The site on this putative GNAT family acetyltransferase from Longispora posed a mixed chemical problem: a binder had to cover nonpolar patches on a largely helical surface while accommodating the acidic and basic side chains around them. All structures and effects on binding described here were computed, and none was checked by experiment.

Target sequence: MIIRRATMADTAHLRALRIEALADAPLAFATKLDEALSRPNETWVEATARGAAGVEQVQFVAEVDGRIVGSSIGLARDDHTYVIGVYIQPAHRGRGLLGGIIGALAHWSVACGRPELRLDVTSAAAQRAYQKMGFVETGRGPGFTPLSTWSKVFMALPLPCAAVADGPGGHAR

Starting minibinder, 77 residues: MSEKEFEKRAKEIVKQMKLALKALLNGDNKAFEKYKKEYIKLLLKFVAEASFEQLQKLAKMQRKEVANFNSKNGLLK

This is the structural model for those sequences.
């Protein structure tokens, strides 16, 4: 398995993965999905370019047998990297791929001078996974829709963190 | 794809979406996962073969059905 930065060649795969992620989320199911389906192809190309450039944002992918099975995006902020779009295909979960992606984001964040990762979670399972990586809860907010969890958990990971910063490229453990 | 093929496939995609939403509302997690899996399979194949215009048409169909579902079940005002 490989954790690597997205490249322009990944555009079609990342589009498909994003559409899958939205369809897999029970309460984003048709609301955000219709926006993604309506996006012009040029918008997907531009989003991939931003993630590949690694300046204002970065995108890392998990690749198994030449196929992209997971991804996340780090957004540059003044004093932290804001982590969004975390998705691992269900069949590939529990194999250290999430830890690999977070490690790559942490390494990028430190290299860019940002001493913290921040993210939001809306499930207890995700919260527990991030807690095991050293993330701590920093607050709570409202959910997205009446069918979603009413609370969102804000979490942060101070950097550098030995538990996730496991060398160049953030190889999954 | 042809307009006839579009109509057939879009109808089936929306059918699976509606079945998944009903199962979710009823707390039937097994049925929800089954219908969601079929929906995702059909959707991704459709996305790979559809024109941009056809994707926009499907997006509008899905938005309308979600709005109808939420209205019928008192979920959005």
């Amino acid at each position: 398995m490989i954790i690597r930065r997205a490249t322009m060649a990944d555009t079609a795969h990342l589009r498909a993965l994003r559409i899958e992620a939205l369809a897999d989320a029970p309460l984003a199911f048709a609301t955000k999905l219709d926006e993604a389906l309506s996006r012009p192809n040029e918008t997907w190309v531009e989003a991939t370019a931003r993630g590949a450039a690694g300046v204002e944002q970065v995108q890392f992918v998990a690749e198994v047998d030449g196929r992209i099975v997971g991804s996340s995006i780090g957004l540059a902020r003044d004093d932290h990297t804001y982590v969004i779009g975390v998705y691992i295909q269900p069949a590939h979960r529990g194999r250290g791929l999430l830890g690999g992606i977070i490690g790559a984001l942490a390494h990028w964040s430190v290299a860019c001078g940002r001493p913290e990762l921040r993210l939001d979670v809306t499930s207890a399972a995700a919260q527990r996974a991030y807690q095991k990586m050293g993330f701590v809860e920093t607050g709570r907010g409202p959910g997205f829709t009446p069918l979603s969890t009413w609370s969102k958990v804000f979490m942060a990971l101070p950097l550098p963190c030995a538990a996730v910063a496991d060398g160049p490229g953030g190889h999954a453990r | 794809m042809s307009e006839k093929e579009f109509e057939k496939r879009a109808k089936e995609i929306v059918k699976q979406m509606k079945l998944a939403l009903k199962a979710l509302l009823n707390g039937d997690n097994k049925a929800f996962e089954k219908y969601k899996k079929e929906y995702i399979k059909l959707l991704l194949k459709f996305v790979a073969e559809a024109s941009f215009e056809q994707l926009q048409k499907l997006a509008k169909m899905q938005r309308k059905e979600v709005a109808n579902f939420n209205s019928k079940n008192g979920l959005l005002k």

In the starting model, binder helix 2 lay across target I19, E20, A23 and D24, while helix 3 reached target A30, D34 and L37 through P40. Substitutions always refer to the binder. Each variant was built from, and compared with, the best design so far, called the incumbent.

## Variant 1: V66T

V66T increased predicted affinity and gave a new incumbent. In helix 3, valine had packed against target A30, whereas the similarly sized but more polar threonine only grazed target F29. Elsewhere, binder Q62 gained a hydrogen bond to target D34, binder Q56 met target S38, and binder R63 lost its salt bridge to D34. Any benefit may have come from this rearrangement.

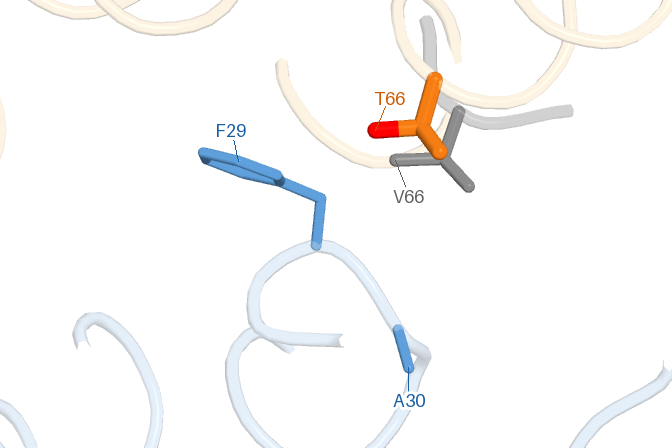
V66T is shown near target F29 and A30, with the old side chain gray, the new one orange and target residues blue. These views use one predicted model apiece and draw its polar contacts as dashes; only those that persist from model to model count as bonds in the text.

## Variant 2: L21F, L55Q

With L21F and L55Q, the modelled interaction became much weaker. Position 21 in helix 1 still touched target F29, and glutamine in helix 3 replaced a marginal leucine contact with a hydrogen bond to target R15. However, binder L43 and L44 lost packing against target L37, A16 and I19, which the new polar contact apparently did not offset.

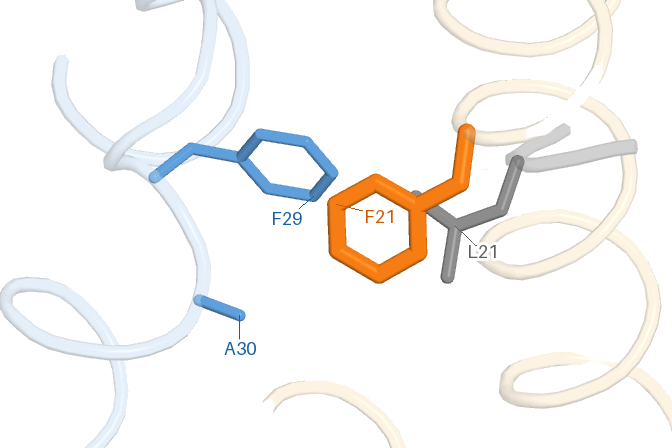
L21F is shown beside target F29 and A30.

## Variant 3: L55K, L76Y

L55K with L76Y was predicted to be severely damaging, and no reliable binding mode emerged. Binder L55 had lain near target R15 and L37, and loop residue L76 had brushed target P146. Lysine may have been repelled by R15, although the bulkier tyrosine could also have contributed.

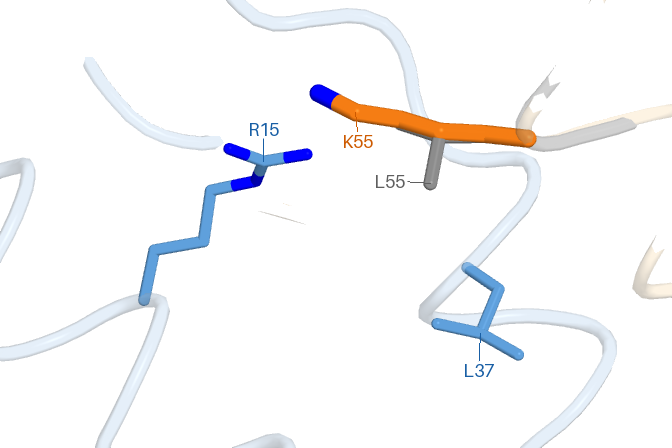
L55K is shown near target R15 and L37, overlaid on the earlier design's pose.

## Variant 4: S51P, A59G

S51P and A59G together were expected to help, and both were carried forward. Loop position 51 made no consistent target contact before or after. In helix 3, removing the alanine methyl group loosened contact with target D34 and L37, while binder R63 regained its D34 salt bridge and reached target T31. Proline may have stiffened the loop, or glycine eased the helix's approach, but their effects were not separated.

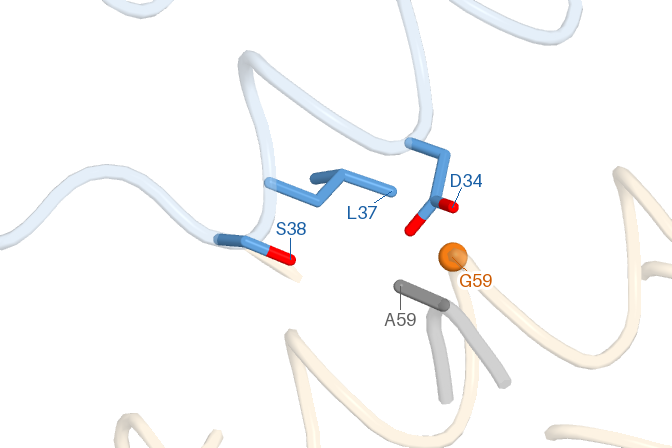
A59G is shown facing target D34, L37 and S38.

## Variant 5: Y39W, Q56H, G59K, L76I

Predicted affinity fell sharply with Y39W, Q56H, G59K and L76I, and the complex could not be modelled with confidence. Binder Y39 had contacted target A23, and Q56 had contacted target S38. Crowding was plausible where lysine replaced a glycine facing target D34 and L37, but no single cause was isolated.

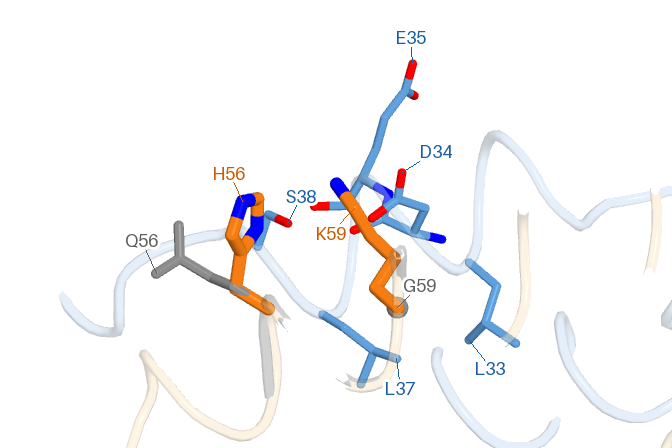
G59K and Q56H are shown near target L33 through S38, overlaid on the earlier design's pose.

## Variant 6: I40T, L75V

The pair I40T and L75V was predicted to be strongly deleterious. Isoleucine in helix 2 had covered target E20, A23 and D24, but threonine scarcely reached A23. The binder shifted, and its K36 lost packing against D24, although loop residue V75 touched target P146 as well as L147. Lost nonpolar coverage at position 40 was a likely explanation.

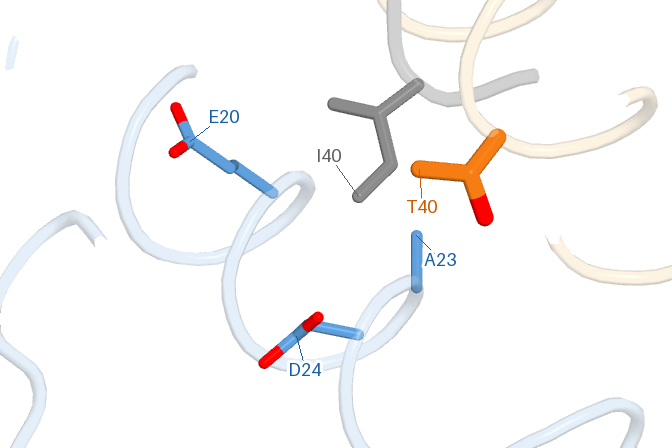
I40T is shown against target E20, A23 and D24.

## Variant 7: G59P, L76I

G59P with L76I was expected to hurt substantially and left the binder's placement uncertain. Binder L76 had made no stable contact, whereas G59 faced target D34 and L37. Proline lacks a backbone NH and may have distorted helix 3 there, though L76I was never tested alone.

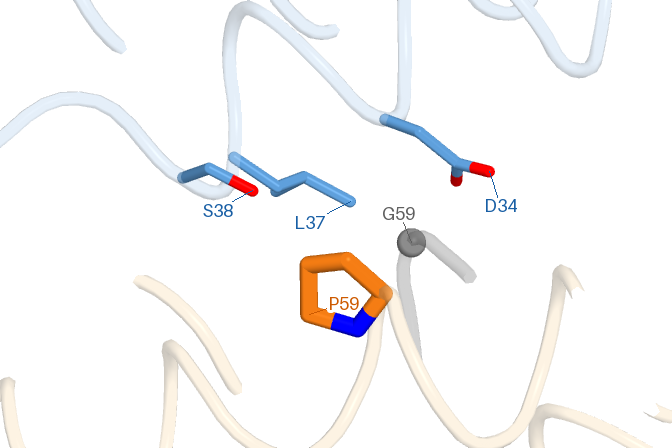
G59P is shown near target D34, L37 and S38.

## Variant 8: R63G, L75I

R63G and L75I greatly weakened the modelled interaction. Glycine gave up arginine's packing against target T31 and D34 and its salt bridge to D34, while isoleucine preserved the loop's contact with target L147. Helix 2 also lost contacts with target I19 and E20. The pattern suggested a need for a long side chain at position 63.

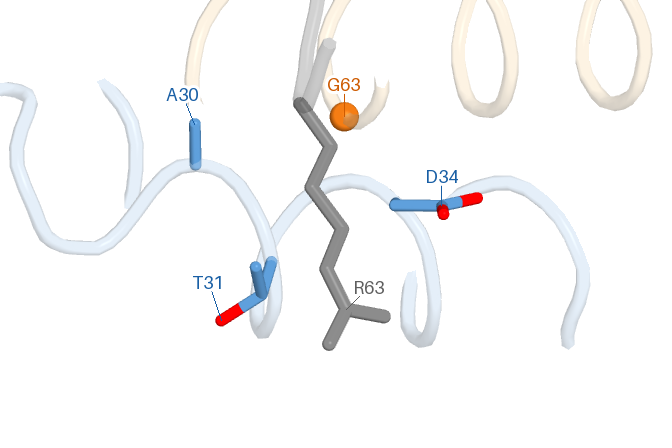
R63G is shown beside target A30, T31 and D34.

## Variant 9: K36A, L75F

A large decrease in predicted affinity followed K36A and L75F, with no dependable pose. Binder K36 had packed against target D24, paired with its carboxylate and hydrogen-bonded to its backbone. Alanine could supply neither polar interaction, a plausible cause, although phenylalanine might also have disturbed the contact with target L147.

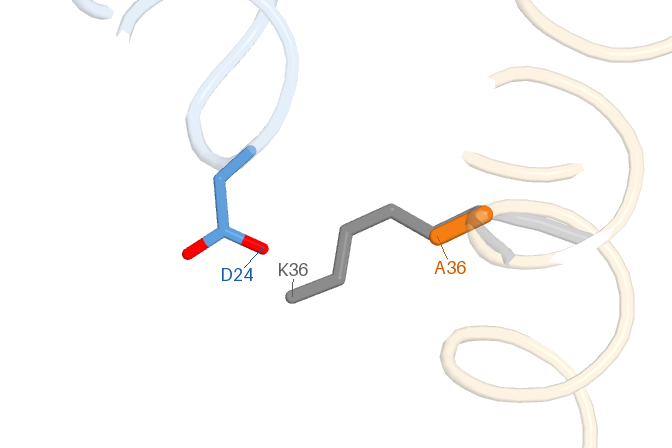
K36A is shown near target D24, overlaid on the earlier design's pose.

## Variant 10: A20S, Q56K

A20S and Q56K were predicted to be beneficial, and this variant became the incumbent. Serine brought helix 1 a faint contact with target P26, and lysine in helix 3 packed against target S38 as glutamine had. These small differences did not explain the gain.

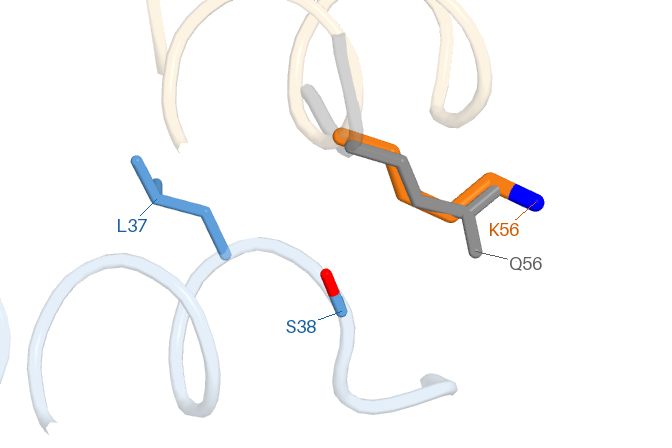
Q56K is shown beside target L37 and S38.

## Variant 11: F52I, F69Y

F52I with F69Y was predicted to be neutral and was not adopted. Both lay in helix 3. Isoleucine kept contact with target S38 but lost R39 and P40, and tyrosine touched target L27 more lightly than phenylalanine had. New packing between binder L55 and target L37 may have compensated.

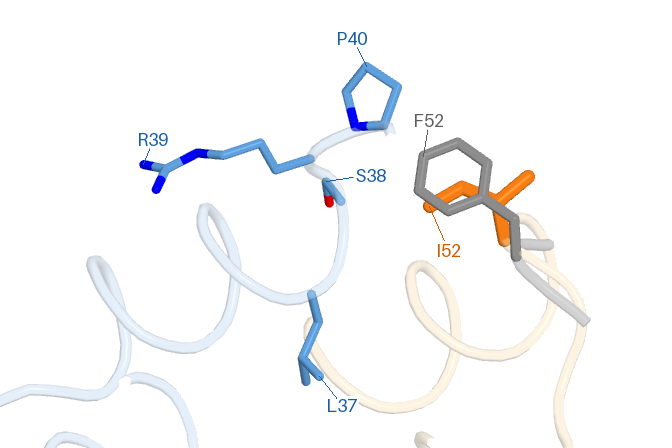
F52I is shown near target L37, S38, R39 and P40.

## Variant 12: I40W, K56A, K60L, R63N

Combining I40W, K56A, K60L and R63N was expected to hurt badly, and no credible pose remained. The original residues had engaged target A23 and D24 (position 40), S38 (56), D34 (60 and 63) and T31 (63). Tryptophan may have been too bulky, and the other substitutions each removed a positive charge facing a partly acidic surface. Their contributions were unresolved.

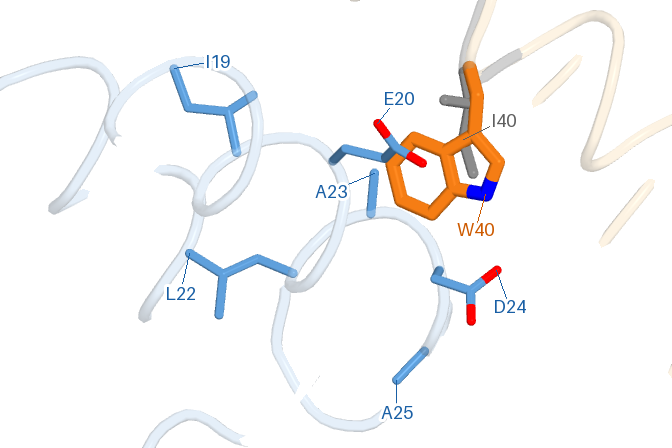
I40W is shown near target I19, E20, A23 and D24, overlaid on the earlier design's pose.

## Variant 13: L55F

L55F alone markedly decreased predicted affinity. Phenylalanine packed against target R15 and L37, which leucine had only skimmed, so added contact did not account for the result. The large ring may have fitted poorly between them.

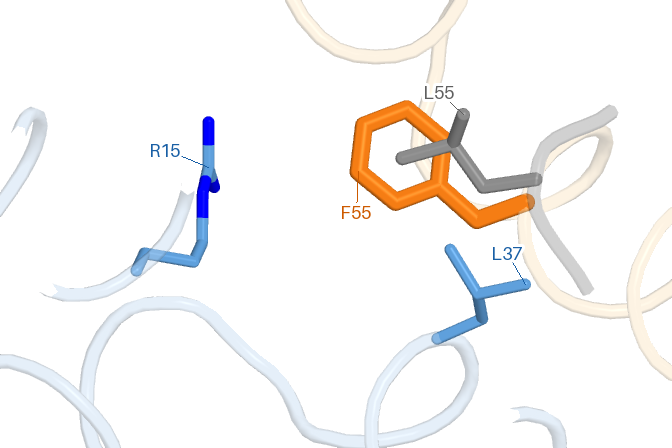
L55F is shown against target R15 and L37.

## Variant 14: K36R, L55H

K36R and L55H were predicted to be tolerated, leaving the incumbent in place. Arginine retained the salt bridge and packing with target D24 but lost the backbone hydrogen bond, and lysine's proximity to the like charge of target R173 also disappeared. Histidine, smaller and more polar than phenylalanine, hydrogen-bonded to target R15 and packed against L37. Gains and losses may have balanced.

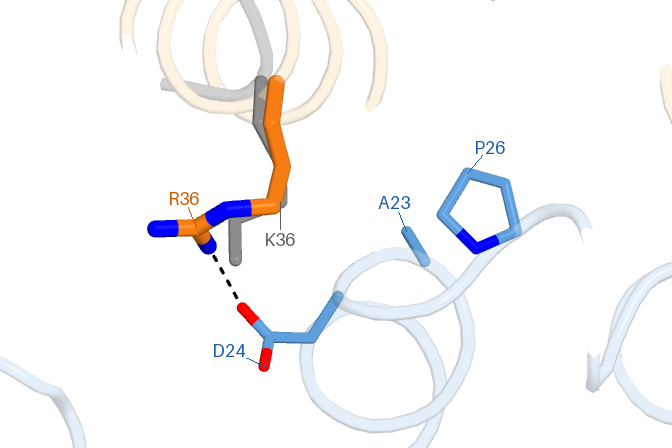
K36R is shown beside target A23, D24 and P26.

## Variant 15: L44F

The single substitution L44F was predicted to be highly damaging. Leucine in helix 2 had packed against target I19 and E20, whereas phenylalanine met target A16 instead. A backbone hydrogen bond between binder K60 and target D34 was also lost. Leucine's branched shape apparently suited this patch better than a flat ring.

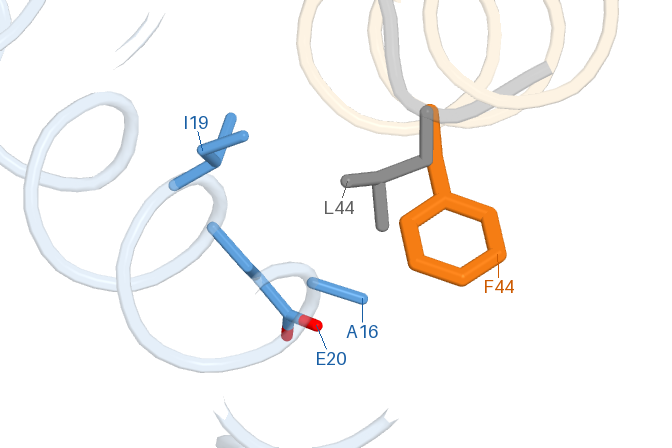
L44F is shown near target A16, I19 and E20.

## Variant 16: F52D, T66V

F52D with T66V left predicted affinity essentially unchanged and was not retained. Aspartate exchanged packing on target S38, R39 and P40 for a salt bridge to target R15. Valine contacted target L27 and A30 just as threonine did in this incumbent. Position 52 thus appeared to accept quite different chemistries.

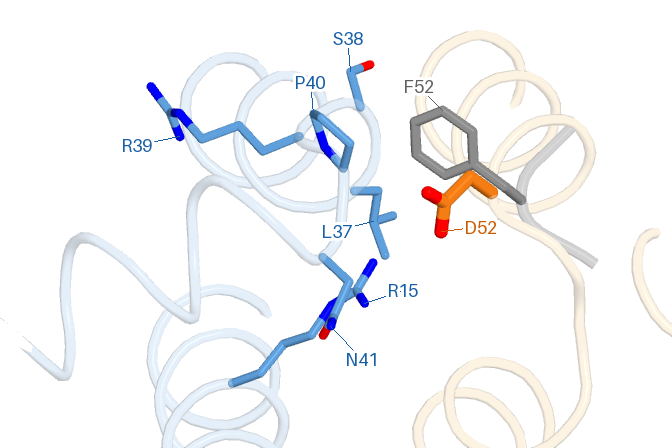
F52D is shown near target R15 and L37 through N41.

## Variant 17: V47E, F69Y

V47E and F69Y were predicted to be very deleterious, and the binder found no well-defined position. V47 in helix 2 had rested on target I19, and F69 on target L27. Since F69Y had appeared in a neutral variant, placing a carboxylate against nonpolar I19 was the likelier cause.

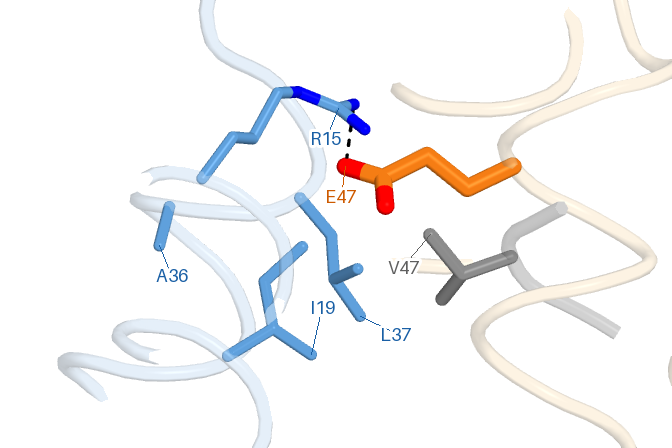
V47E is shown near target R15, I19, A36 and L37.

## Variant 18: L25R, Y39M, L55V, R63K

Together, L25R, Y39M, L55V and R63K strengthened the modelled interaction and were kept. Arginine in helix 1 lost a slight contact with target L147, methionine preserved packing on target A23, and valine settled against target L37. Lysine still packed on target T31 and D34, without the salt bridge. Binder F52 moved from target S38 and R39 toward R15 and N41. No substitution could be credited individually.

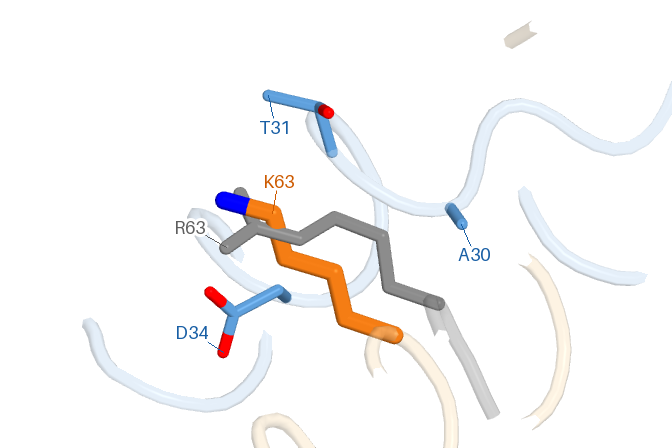
R63K is shown beside target A30, T31 and D34.

## The resulting design

Variant 18 was the best overall, with a confidently modelled interface and much higher predicted affinity than the start. It carried A20S, L25R, Y39M, S51P, L55V, Q56K, A59G, R63K and V66T.

Final sequence: MSEKEFEKRAKEIVKQMKLSLKALRNGDNKAFEKYKKEMIKLLLKFVAEAPFEQVKKLGKMQKKETANFNSKNGLLK

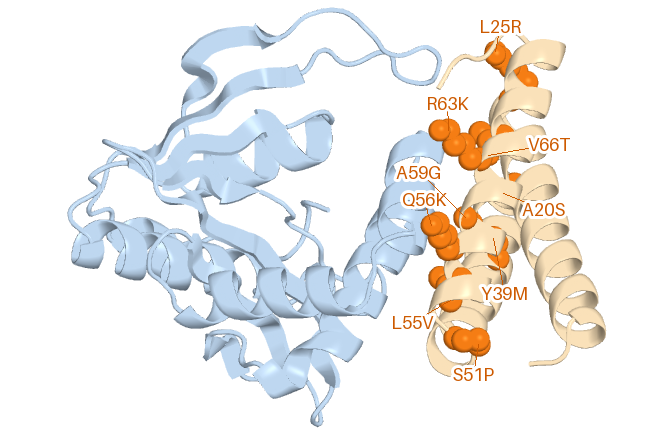
The final complex is shown with the target pale blue, the binder pale orange and side chains that differ from the start as orange spheres.

The predictions favored an aliphatic face on binder helix 2, with I40, L43, L44 and V47 covering target A16 through D24, especially I19. Beside it, they favored lysine or arginine at position 36 to pair with target D24. On helix 3, the best models had a compact residue at 55 against target L37, glycine at 59, and a long basic side chain at 63 against target T31 and D34, with or without a salt bridge. Binder K56, K60, Q62 and T66 completed the contacts along target A30 through S38, while position 52 appeared permissive.

The clearest substitutions to avoid were phenylalanine at 44 or 55, each predicted to be damaging alone. Combined substitutions also argued, less directly, against threonine or tryptophan at 40, a negative charge at 47, lysine at 55, lysine or proline at 59, and short side chains at 36 or 63.